Client: A methionine on one helix of my target, NATD1 from Rhabditomorpha, sits against the sheet of my minibinder.

The target sequence is: FPHLGNGSAAKLCYDELPGRILDFVHTETPPDQQGKGVARMLVKEGFKYAAENKFKIRPTCPYVAKYATEMATEDERKLLTTYRDLA

The starting binder is: QSASRSSRELLAFVFEDPDGYLWIYLFARDPSSERYYLIKGFIEFRDKNRGYDFERAAEDARFPVEASSLEEAVAKARERFDAFAREFLAR

Consultant: That is target Met41, touched by binder Ile24, Leu26 and Phe42. The binder's first strand also pairs with the target's backbone at Ser8, Ala10 and Leu12. Every structure and outcome here is a computed estimate, with nothing measured.

Client: Does Phe42Ile in the binder weaken or strengthen its predicted grip?

Consultant: It strengthens it. On the third strand, phenylalanine rests against target Met41, whereas isoleucine only grazes target Glu45. Binder Phe15 gains target Pro2, but the contacts offer no clear explanation. This variant becomes the incumbent, the best so far and the base for further substitutions.

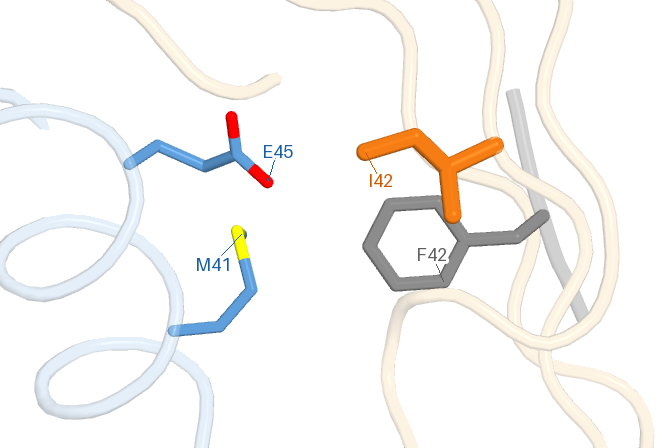
Phe42Ile near target Met41 and Glu45, with the old side chain gray, the new one orange and target residues blue. Dashes in these pictures mark polar contacts in a single prediction; the discussion ignores those that don't recur across predictions.

Client: Does Leu10Phe with Trp23Lys lose or gain affinity?

Consultant: It loses heavily in the prediction, and no reliable pose emerges. Binder Leu10 nestles against target Leu12 and Leu42, and binder Trp23 against target Pro2. A bulkier ring or a new charge could spoil either hydrophobic contact.

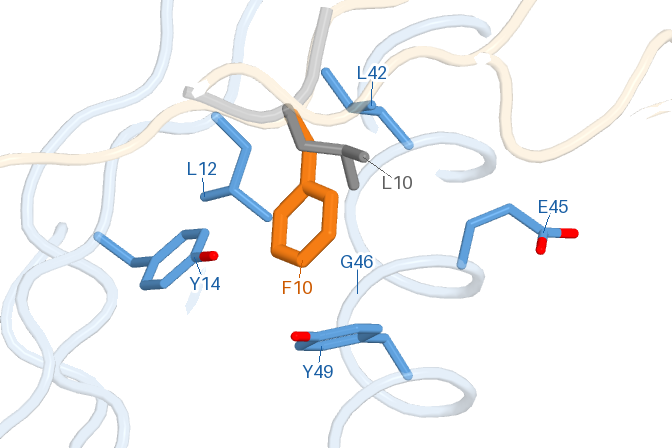
Leu10Phe among target Leu12, Tyr14, Leu42 and Tyr49.

Client: Is Arg8Tyr with Ala12Val a stronger or weaker binder?

Consultant: Much weaker, as modelled. The tyrosine keeps arginine's backbone hydrogen bond and packing with target Tyr14, and valine adds target Leu42. Binder Arg78 loses target Leu4, which hardly explains so large a drop.

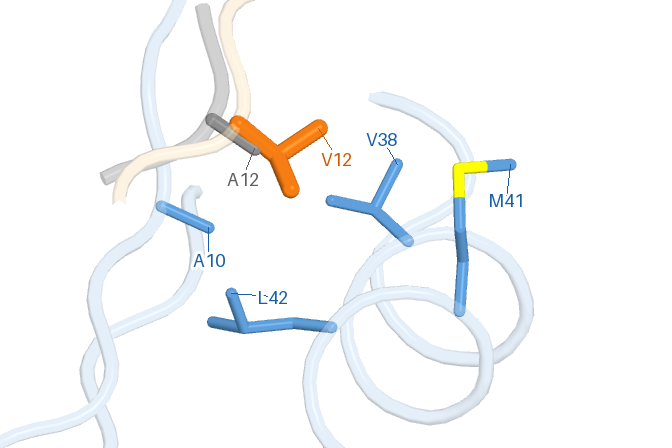
Ala12Val beside target Ala10, Val38, Met41 and Leu42.

Client: Up, down or flat after Ala12Leu with Arg78Ala?

Consultant: Predicted binding goes up, and both substitutions join the incumbent. Leucine keeps the backbone bond to target Ala10 and reaches target Met41 and Leu42, plausibly filling hydrophobic space that alanine leaves empty. On the binder's helix, position 78 trades a hydrogen bond to target Pro2 and contact with Leu4 for packing against His3. The credit cannot be divided.

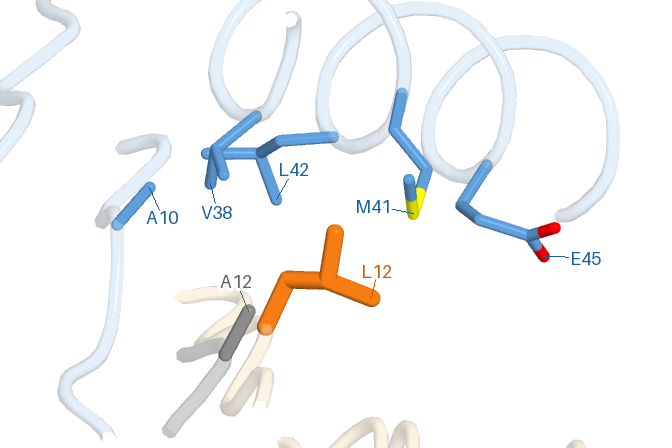
Ala12Leu beside target Val38, Met41, Leu42 and Glu45.

Client: What do Arg8Asn, Glu9Gln and Glu71Arg together do to the grip?

Consultant: They strengthen it in the model, and all three carry forward. Asparagine adds a second hydrogen bond to target Tyr14's backbone. Glutamine gives up the salt bridge to target Lys11 but still lies against it, and position 71 has no steady contact either way. The pose shifts, bringing binder Ala28 and Arg29 onto target Tyr49, which may contribute.

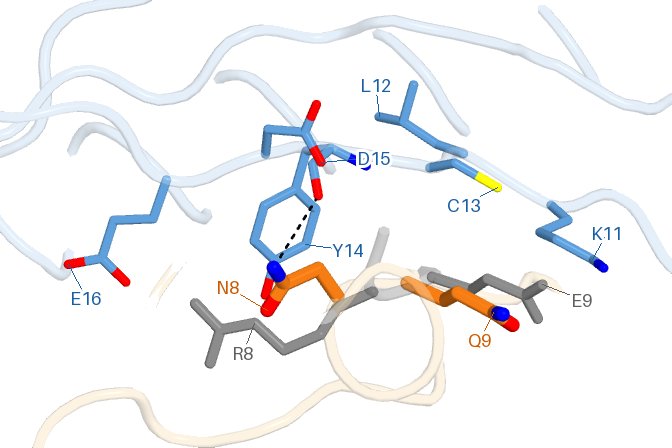
Arg8Asn and Glu9Gln along target Lys11 to Glu16.

Client: Is affinity lost or gained with Gly51Arg and Phe63Gly?

Consultant: Predicted affinity is lost. Loop position 51 loses a faint contact with target Arg40, and position 63 holds the target neither before nor after. Glycine may destabilize the binder's fourth strand. Binder Arg29 and Pro31 slip off target Tyr49.

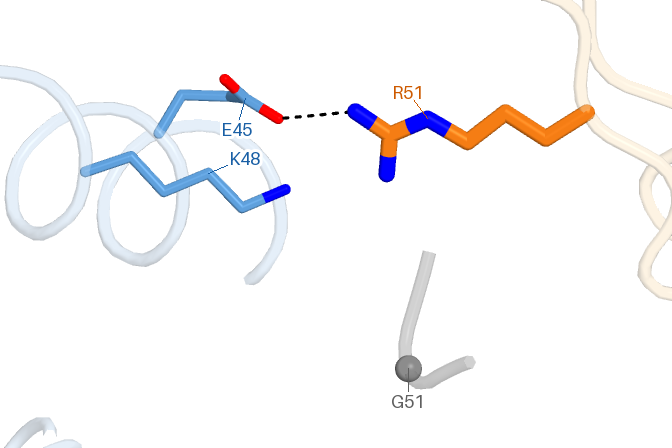
Gly51Arg near target Glu45 and Lys48, with the old binder laid onto the new pose.

Client: Stronger or weaker with Gly51His and Tyr52Asp?

Consultant: Far weaker, by prediction. Binder Tyr52 lies against target Gly37 and Arg40, while neither new residue makes steady contact. The binder also shifts, losing its Ala28, Arg29 and Pro31 contacts with target Tyr49.

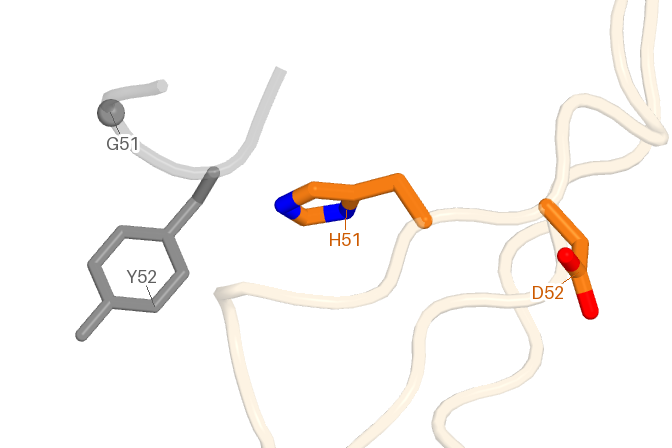
Tyr52Asp and Gly51His, with the old binder laid onto the new pose and no target residue close enough to draw.

Client: Which way does binding go after Ala28Asp?

Consultant: Down, in the model. Alanine on the second strand sits against target Tyr49. Aspartate hydrogen-bonds to both Tyr14 and Tyr49 of the target, but binder Arg29 and Pro31 lose their hold on Tyr49. Partly burying a charge probably costs more than the new bonds repay.

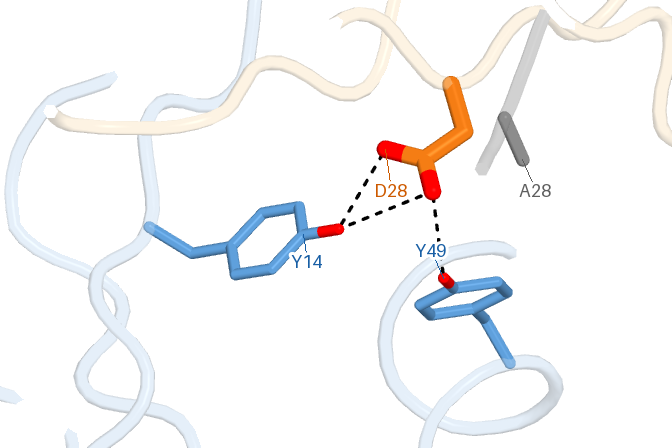
Ala28Asp with target Tyr14 and Tyr49.

Client: Do Leu11Phe, Val14Gln and Gly51Arg tighten or loosen the grip?

Consultant: They are expected to loosen it greatly. Positions 11 and 14 still touch target Lys11 and Val38 respectively, and the arginine finds no steady partner. Polar glutamine may suit Val38 poorly, and the shifted pose sheds contacts with target Tyr49, but no single substitution can be blamed.

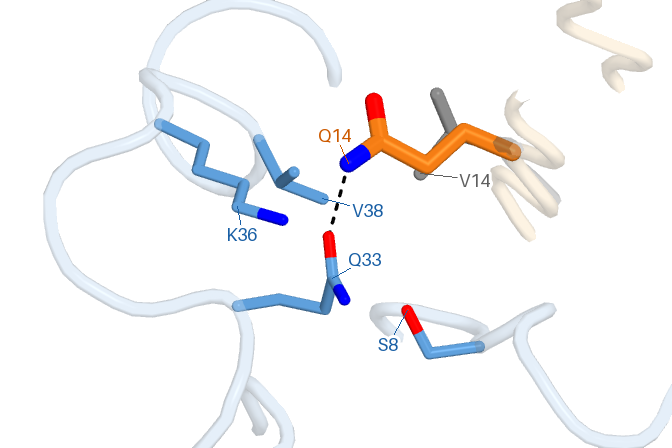
Val14Gln near target Ser8, Gln33, Lys36 and Val38.

Client: Does Ser7Arg with Leu11Phe and Tyr37Arg gain or lose affinity?

Consultant: It loses predicted affinity. Binder Arg7 forms a new salt bridge with target Asp15, and Phe11 adds target Ala9, while position 37 stops brushing target Tyr49. Perhaps more important, binder Val14 loses its backbone bond to target Ser8, and Ala28 and Arg29 leave Tyr49.

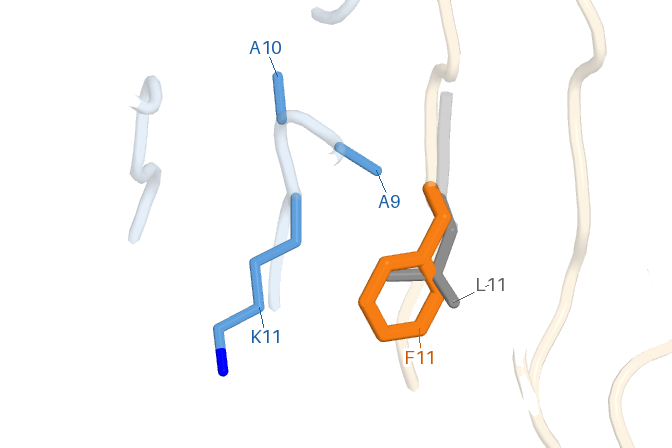
Leu11Phe beside target Ala9, Ala10 and Lys11.

Client: Do Leu26Ile, Ile42Phe and Ala67Gly make a stronger or weaker binder?

Consultant: A much weaker one, as computed. Position 26 still touches target Glu45, and the other two have no steady contact before or after. The pose moves and binder Val14 loses target Val38. Altered branching or a looser loop could be responsible.

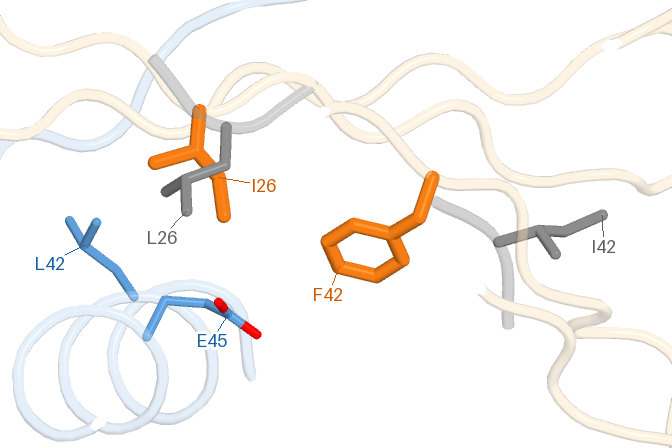
Leu26Ile and Ile42Phe with target Leu42 and Glu45.

Client: Up, down or flat with Ile42Phe and Glu79Arg?

Consultant: Predicted binding is flat, so the incumbent stays. Neither position engages the target, before or after. Phenylalanine at 42 now seems tolerable, which points toward the other substitutions, or their combination, in the previous variant.

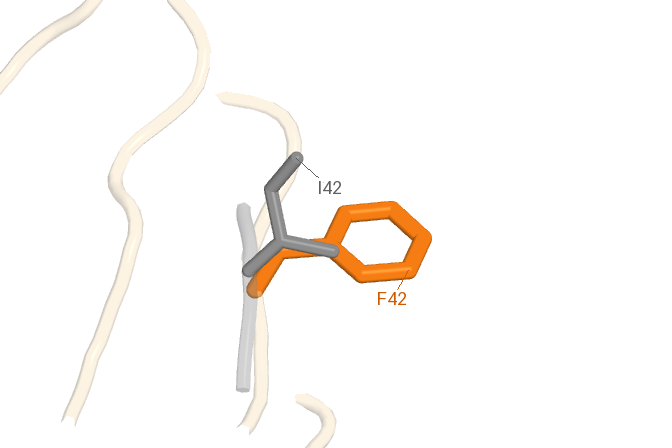
Ile42Phe, with no target residue close enough to draw.

Client: Does Tyr52Trp weaken or strengthen the grip?

Consultant: Neither; the modelled grip is essentially unchanged. Tryptophan gives up tyrosine's contacts with target Gly37 and Arg40, so these look dispensable, and losing them probably does not explain the aspartate variant's drop.

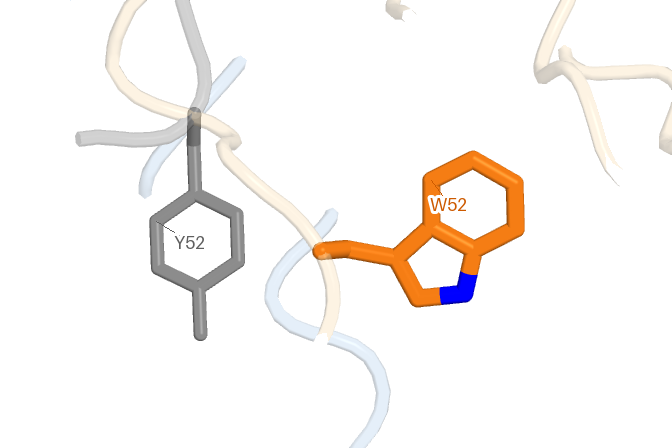
Tyr52Trp, with the old binder laid onto the new pose and no target residue close enough to draw.

Client: Is there a gain or loss from Ser4Asp with Ala75Glu?

Consultant: A large loss of predicted affinity. Neither the loop nor the helix position touches the target steadily in either form. Yet the pose shifts, parting binder Leu10 from target Leu12 and breaking binder Val14's bond to target Ser8. How the added negative charges might cause this is unclear.

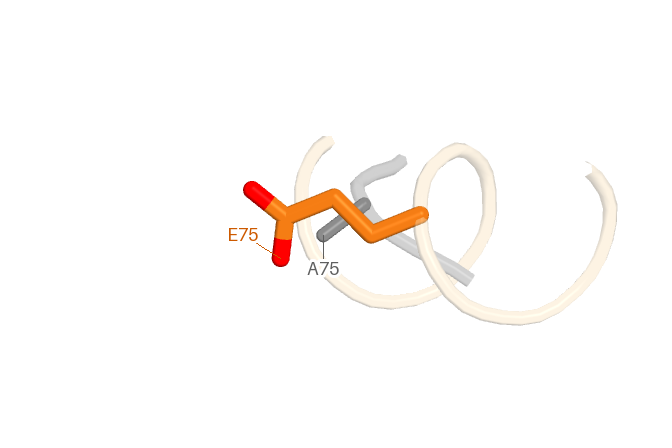
Ala75Glu, with the old binder laid onto the new pose and no target residue close enough to draw.

Client: Stronger or weaker with Gln9Glu and Phe15Tyr?

Consultant: Weaker, the prediction says. Glutamate restores the salt bridge to target Lys11. Where phenylalanine only skims target Gly7, tyrosine packs against Pro2, His3 and Gly7 and hydrogen-bonds to Pro2's backbone. However, binder Ala28, Arg29 and Pro31 leave target Tyr49, which may outweigh those gains.

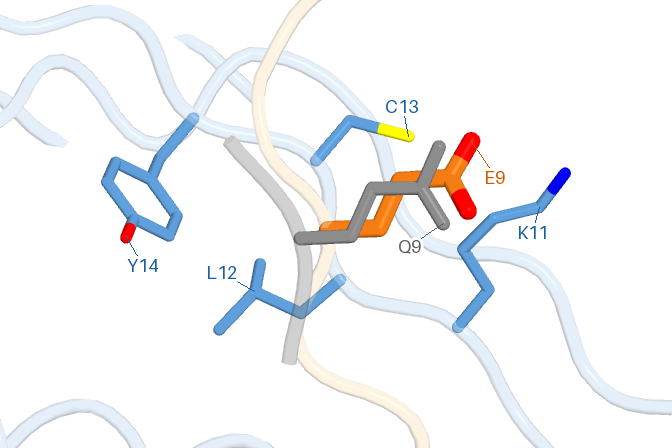
Gln9Glu beside target Lys11 to Tyr14.

Client: Up, down or flat after Gly51Arg alone?

Consultant: Flat, as modelled. Glycine's faint contact with target Arg40 disappears without evident cost. The earlier losses involving this arginine therefore likely depend on the accompanying substitutions.

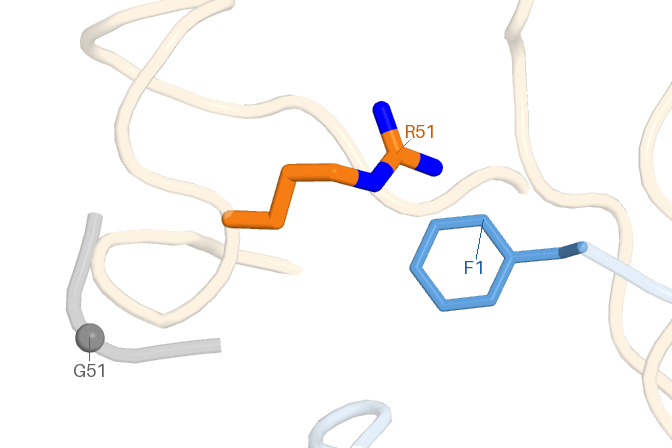
Gly51Arg with target Phe1, the old binder laid onto the new pose.

Client: Which design comes out best?

Consultant: The incumbent carrying Arg8Asn, Glu9Gln, Ala12Leu, Phe42Ile, Glu71Arg and Arg78Ala. It is predicted to bind far better than the start, with a confidently modelled interface.

Its sequence is: QSASRSSNQLLLFVFEDPDGYLWIYLFARDPSSERYYLIKGIIEFRDKNRGYDFERAAEDARFPVEASSLREAVAKAAERFDAFAREFLAR

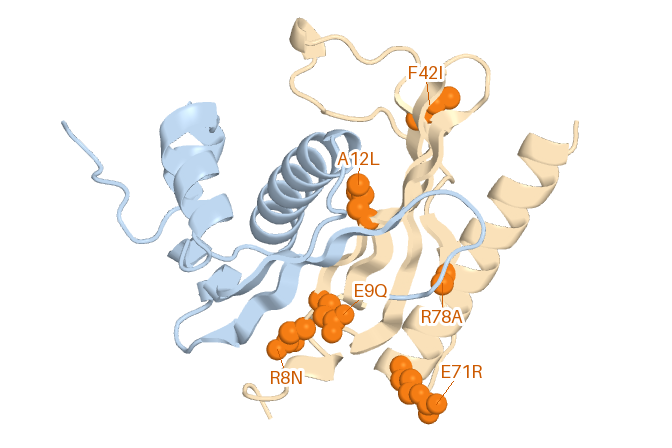
The final complex, with the target pale blue, the binder pale orange and side chains that differ from the start as orange spheres.

Client: What does this target want from a binder?

Consultant: The predictions favor backbone pairing from binder positions 8, 10, 12 and 14 to target Tyr14, Leu12, Ala10 and Ser8. Asparagine suits 8, and the others favor aliphatic side chains: Leu10 against target Leu12 and Tyr49, Leu12 against target Met41 and Leu42, and Val14 against target Val38. They also favor a small, nonpolar residue at 28, with the binder's Arg29 backbone and Pro31 holding target Tyr49. Positions 51 and 52 allow some variation.

They disfavor aspartate at 28 and, less certainly because other substitutions accompany them, phenylalanine at 10 or 11 and glutamine at 14. Extra salt bridges or hydrogen bonds bring no predicted benefit in variants that lose the strand pairing or the hold on target Tyr49.